User: How does this starting minibinder sit on its target, an ankyrin repeat protein from Poales?

Target: MDKLLLRAAMLGSVRELNELAQQNTEILLGTTLRGSTCLHISSDFGHQEFSMSVLAINQSLLSSINLDGETPLIVAVRTGHVSLASAMLEMCHQLELSNMILKPDNNGDNVLHHAIRNGHSDLALKLTAVGHGLSKGVNKYNESPLYIAVLSGLNDVSEKLLEILISSHVGINNRNALHAAVTKGNPG

Starting binder: MTEREIMEKISALYRISDALEEERDALIARGSPEDLARADEILEEINAIDDRIDALLAKTKYGDDLLQ

The predicted pose of the binder on its target:
């Protein structure tokens, strides 16, 4: 990655971004040693204006992944940048990129796994409202978002996720199977 | 220092540097000998702040990328 672009992304400097991109927009395709684009970096630091300016120049960066399989949305969520994550979610919705919201990283952790694992309770609750398929995902270790929420002691998140799972089941007999899923998140 | 604490300090330094850049631009536009001398002093302050920012950036997870 160009060092001036890396600096601009870490600082959130829209002025420096525009100066670099005016000369050559392909500079935005550069990556760090770990495969992160400038959008991953600005998402890591929560630089919303910079991130939206990057996406205005090259929308396809929204779908980029680093060497850990993370999208910029995953990075914004795991770092707890609620405003930036919300802006990216709205853009995904407007562009009909629902699959991008659901896309997990290389460990099978989706954005809801990341929000819960990192203790971002309010963001996790927002994600349950906008990404219905997120609560059903299990990672490579058979961990559901509900399992992680219970283990982490995020009681408001675990109660919301349990409410969603119960409301999606028919009949009382499914409650015992639901409790078994909570202990490990094993779909069977 | 956590990365969050490092980035908070960088953000504060960057706001100061950015405000000094604006002040310097205004002084250059006025162009009196006193204004230009003050603009040169401000440039030295900006460079010192930018050196501190770069030193802090090197301590983040992206430090290796900045050195390569």

Advisor: Every structure and verdict here comes from computation, with no affinity measured. The binder's three helices cover a hydrophobic patch edged with charges. Binder Y62 lies against target L6, M10, T32, I41 and F45 and hydrogen bonds to D44. Around it, binder M7 touches F45, L57 and T60 touch M10, and L66 touches L6.

Salt bridges join binder D50 and D54 to target R7, D18 to R15, and K61 to D44. Binder Y14, D65 and Q68 add hydrogen bonds to target S13, L33 and K3, respectively.

User: Give me a call on Y14F+D65Y+L67R: keep, cut, or indifferent?

Advisor: Cut; predicted binding worsens greatly, and no reliable pose emerges. Y14F removes the hydroxyl from a residue that bonds to target S13. D65Y puts a bulky ring where aspartate meets target T32 and the L33 backbone, while L67 only grazes K3. Lost hydrogen bonds may matter, but the mutations can't be judged separately.

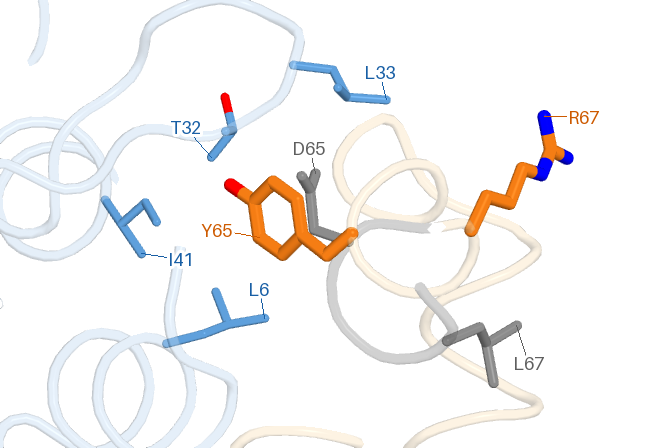
D65Y and L67R near target L6, T32, L33 and I41, with old side chains gray, new ones orange and target residues blue. Dashes in these pictures mark polar contacts in a single prediction; some don't hold up in repeat predictions, and the text doesn't count them.

User: Is the L57M+Y62T+D65L candidate worse at binding than the current lead?

Advisor: Yes, far worse in prediction, with no dependable placement. Threonine is probably too short to fill Y62's hydrophobic site, and leucine at 65 has no side-chain oxygen to offer the target's L33 backbone. L57M more gently alters a contact with target M10.

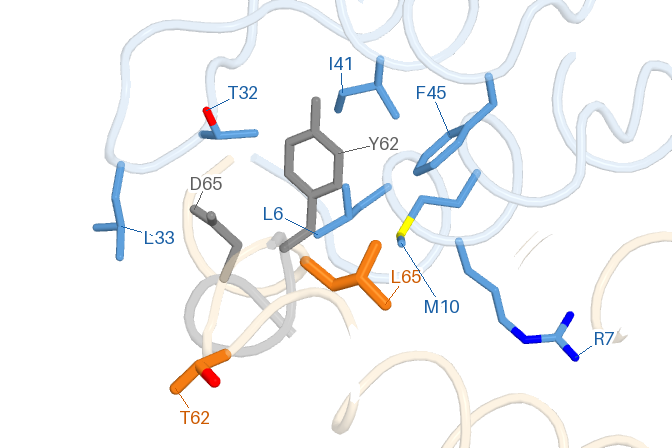
Y62T and D65L laid onto the earlier pose, beside target L6, M10, T32, L33, I41 and F45.

User: Is D50E+T60Q+L67E+Q68E a favourable change?

Advisor: No, it is predicted to be highly unfavourable, and the binding mode is unresolved. It lengthens an acid paired with target R7, places a longer polar group by M10, and adds two negative charges near K3. Those charges might seem to suit lysine, but Q68 bonds to it through the backbone. The cause is unclear.

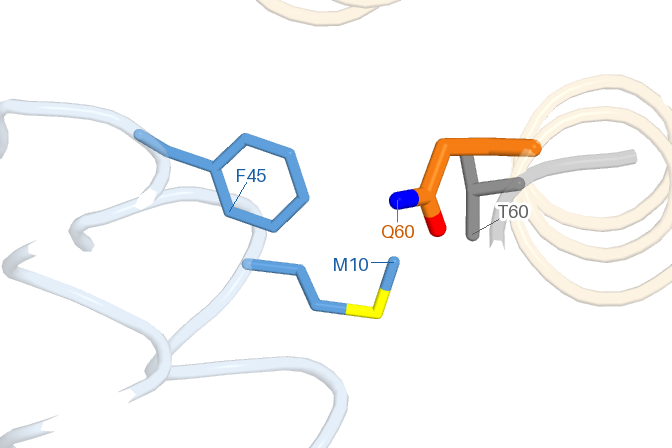
T60Q laid onto the earlier pose, near target M10 and F45.

User: I'm worried L57Y+Y62W+D65W might wreck binding. Should I be?

Advisor: Yes, binding is predicted to fall sharply, with no convincing fit. All three side chains grow, at positions already touching target M10, I41, F45 or T32. Larger rings can bury more surface, but together these may crowd the site.

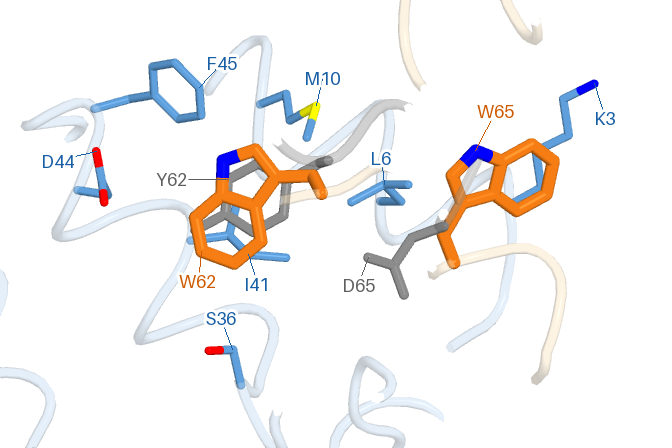
Y62W and D65W among target K3, L6, M10, I41, D44 and F45.

User: Keep or cut I10F+D54S+K61P?

Advisor: Cut; it is expected to bind far worse and finds no trustworthy pose. D54S and K61P remove the charges that pair with target R7 and D44, and proline may also distort the binder's loop. I10F adds bulk at a marginal contact with target L11.

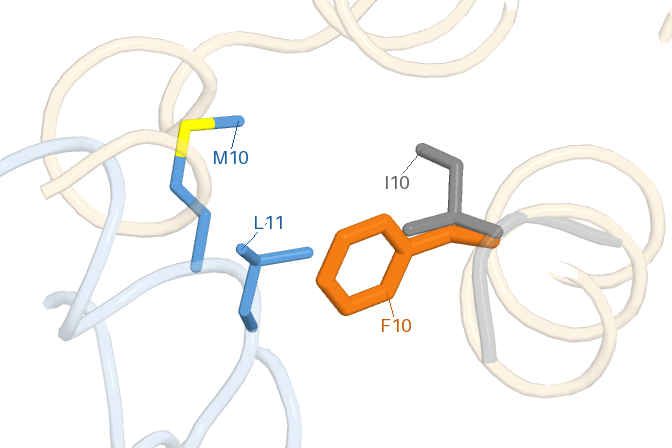
I10F laid onto the earlier pose, beside target M10 and L11.

User: Does D50E+D54E bind worse than the current lead?

Advisor: Yes, worse in the model. Both glutamates still pair with target R7, but binder Y14 switches its hydrogen bond from S13 to R7, and binder D18 loses its bridge to R15. The extra length seems to disturb neighbouring contacts even though the charge is preserved.

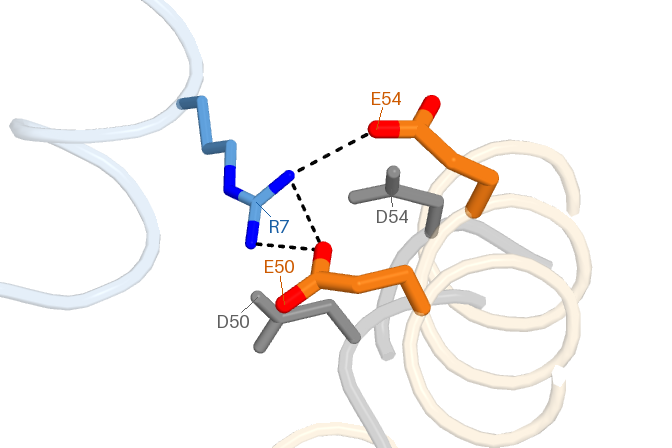
D50E and D54E beside target R7.

User: Would D50Y+Y62T+D65F be favourable?

Advisor: No, strongly unfavourable by prediction, with no settled pose. It removes an acid facing target R7, the ring against I41 and F45, and the polar side chain beside L33. Both candidates containing Y62T fare badly, though both also change position 65.

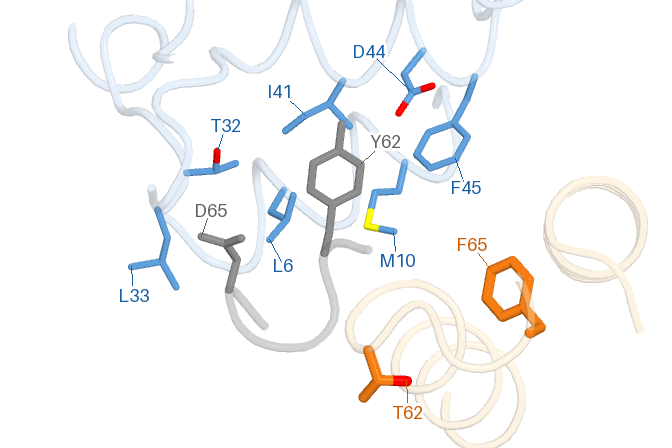
Y62T and D65F laid onto the earlier pose, near target M10, T32, L33, I41 and F45.

User: Should I worry about D40A+K61R+D65Y?

Advisor: Yes, modelled binding drops steeply and the placement is uncertain. Binder D40 has no lasting target contact, and K61R retains the positive charge facing target D44. That makes D65Y, beside target T32 and L33, the likeliest suspect, although it isn't tested alone.

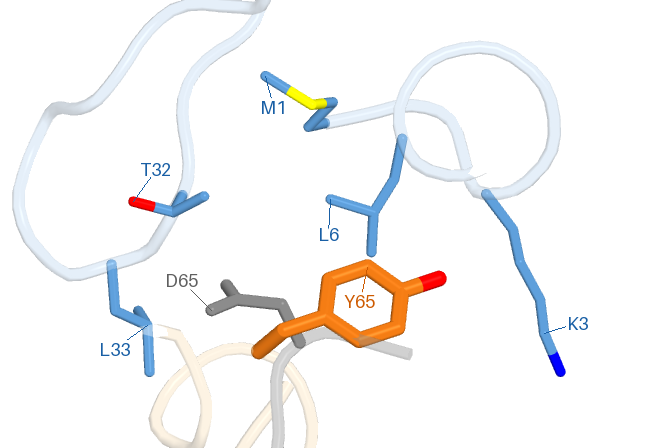
D65Y near target M1, K3, L6, T32 and L33.

User: What's the call on D18K+I53H?

Advisor: Cut; predicted binding is much weaker, without a credible pose. D18K turns the salt bridge with target R15 into a possible repulsion. I53H puts a polar ring at a position brushing target R7 and L11, and could also upset the binder's own packing.

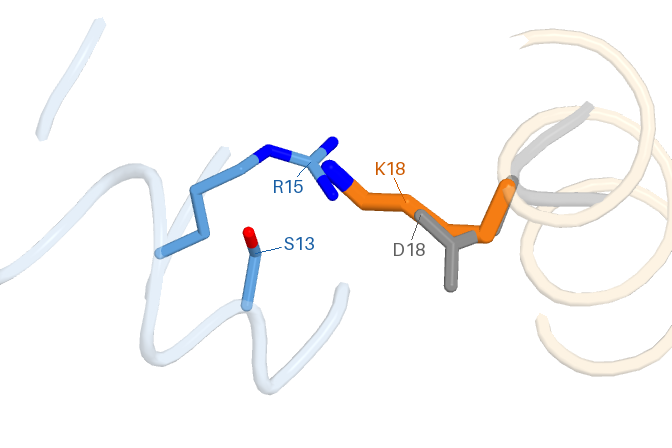
D18K laid onto the earlier pose, near target S13 and R15.

User: Is D18F+Q68I worse than the current lead?

Advisor: No, they're comparable in predicted binding, so the starting design stays. Binder F18 rests against target E16 in place of the old R15 bridge, and I68 lets go of K3. The binder shifts, losing both bridges to target R7 and the hydrogen bond to S13. Meanwhile its Y14 gains contact with target R7 and M10, and its own R15 meets target L11. New packing seems to offset the polar losses.

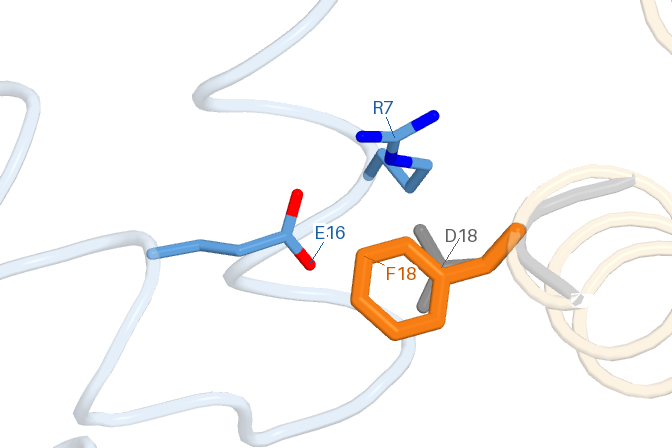
D18F near target R7 and E16, with the old binder laid onto the new pose.

User: Is D18V+Y62R favourable for binding?

Advisor: No, the prediction is very unfavourable and gives no firm pose. Valine cannot form a salt bridge with target R15. Arginine at 62 might reach target D44, but it brings a charge among L6, M10, I41 and F45, which is plausibly the greater cost.

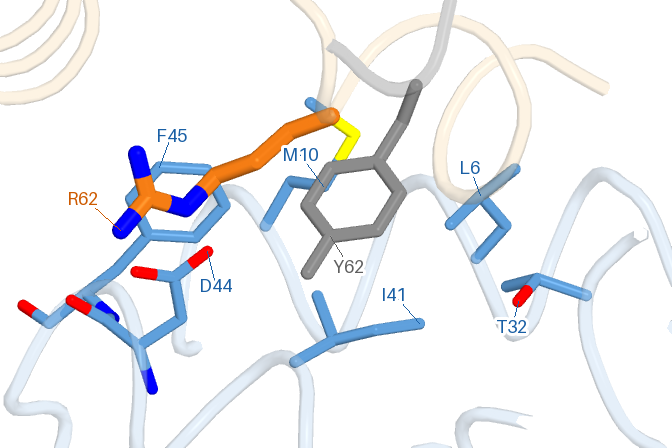
Y62R laid onto the earlier pose, among target L6, M10, T32, I41, D44 and F45.

User: Might Y14H+D65E wreck binding?

Advisor: No, it is expected to enhance it, and this becomes the current lead. Binder H14 keeps the contact with target L11 and rests against S13 without tyrosine's hydrogen bond. E65 keeps the T32 contact and the bond to the L33 backbone, adding contact with L6 and a backbone hydrogen bond to K3.

Elsewhere, binder D54 gains packing with R7, and K61 and Y62 with D44, while T60 leaves M10 and Y62 leaves L6 and T32. A longer acid may suit position 65, but either mutation could supply the gain.

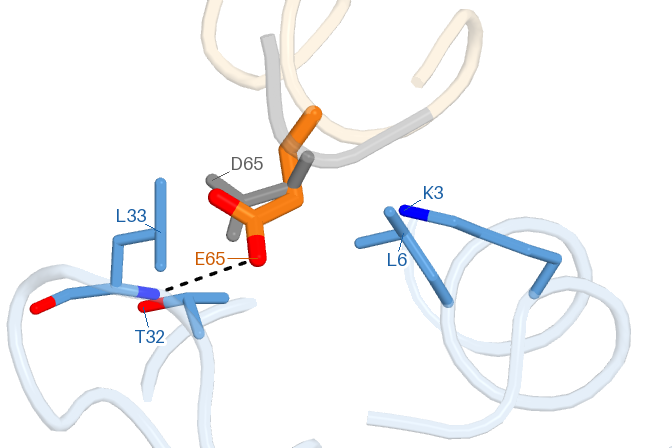
D65E beside target K3, L6, T32 and L33.

User: Keep, cut, or indifferent on D25K+I53Y+D54F+L66F?

Advisor: Cut; computed binding falls far below the current lead's, and no clear pose remains. D54F removes a salt bridge to target R7. I53Y and L66F enlarge side chains already fitted against target L11 and against L6, R7 and M10, respectively, so crowding is possible. Binder D25 has no regular partner on the target.

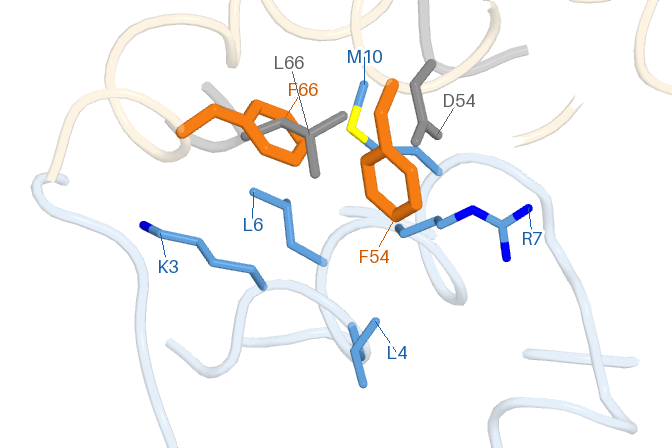
L66F and D54F near target K3, L4, L6, R7 and M10.

User: Is E21W+K61R+Y62F a weaker binder than the current lead?

Advisor: No, it's predicted to be better, so all three mutations carry forward. Binder W21 lies against target R15 as the glutamate did, now offering a broad ring of the kind arginine often favours. R61 preserves the salt bridge to D44. F62 gives up the D44 hydrogen bond, keeps M10, I41 and F45, and regains L6, suggesting that the ring matters more than the hydroxyl.

Binder L57 also gains contact with R7, T60 with M10 and Q68 with K3, while D54 loses packing with R7 and E65 leaves K3 and L6. No single mutation can take the credit.

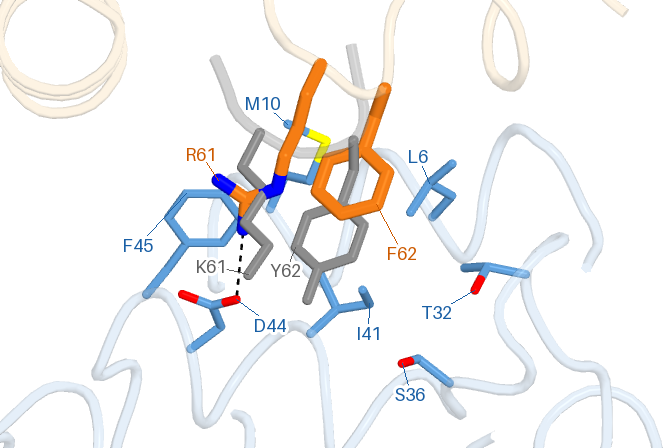
Y62F and K61R near target L6, M10, I41, D44 and F45.

User: How about I10V+A37R+A58L+L67R: favourable?

Advisor: Yes, favourable in prediction, making it the current lead. Binder V10 only skims target L11, as isoleucine did, and positions 37 and 58 make no sustained target contact before or after. R67 loses leucine's backbone bond to K3; Q68 also loses its bond to K3, and L57 its contact with R7. These contacts don't explain the improvement.

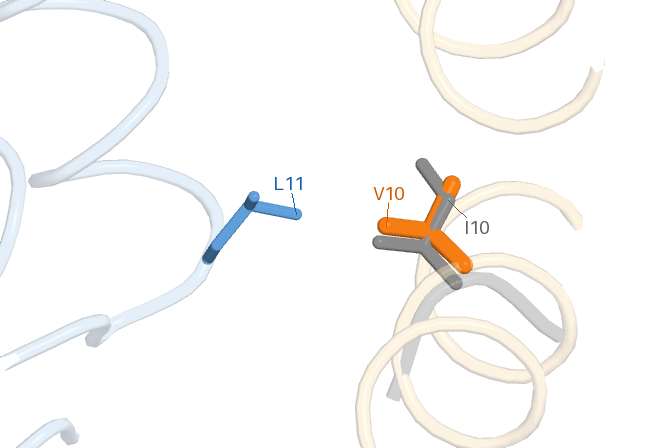
I10V beside target L11.

User: Is there reason to worry about D50E+D54E+F62L?

Advisor: Yes, binding is predicted to worsen greatly, so the current lead stays. Binder E50 still pairs with target R7 but approaches the like charge of E16, and E54 loses R7 altogether. L62 retains M10, I41 and F45 but no longer reaches L6. New bonds from binder D18 to R15 and Q68 to K3 apparently don't compensate. The two glutamates also hurt earlier, so F62L's share is uncertain.

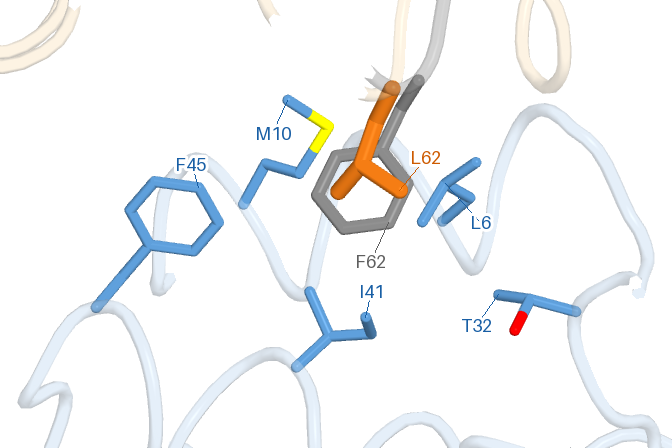
F62L among target L6, M10, T32, I41 and F45.

User: Which design comes out best, and what does this target want?

Advisor: The best combines Y14H+D65E, E21W+K61R+Y62F and I10V+A37R+A58L+L67R. It has a confidently modelled interface and is predicted to bind far better than the starting design.

Final binder: MTEREIMEKVSALHRISDALWEERDALIARGSPEDLRRADEILEEINAIDDRIDALLLKTRFGDELRQ

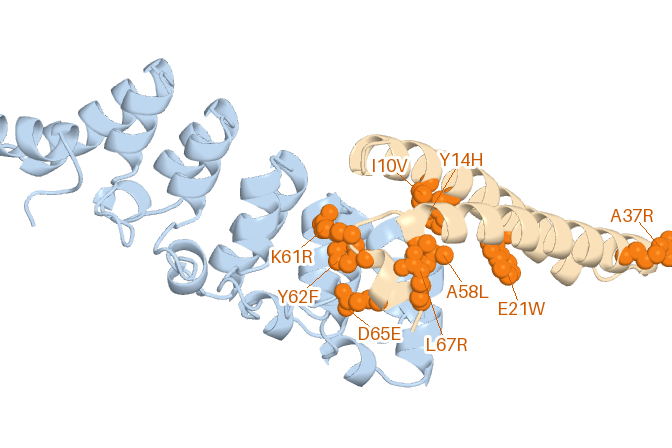
The whole final complex, with the target pale blue, the binder pale orange and side chains that differ from the start as orange spheres.

The predictions favour phenylalanine or tyrosine at binder position 62, against target L6, M10, I41 and F45. Binder M7, L57, T60 and L66 surround it with modestly sized side chains, while I53 and H14 cover target L11 and W21 lies against R15.

At the edges, they favour short aspartates at binder 50 and 54 for target R7, a positive side chain at 61 for D44, and an acid at 65, glutamate in the best design, for the L33 backbone.

They disfavour candidates that lengthen both aspartates, put lysine opposite target R15, place hydrophobic or aromatic residues at 65, or replace the ring at 62 with threonine, leucine, arginine or tryptophan. Since every candidate changes several residues, these preferences are inferences from combinations.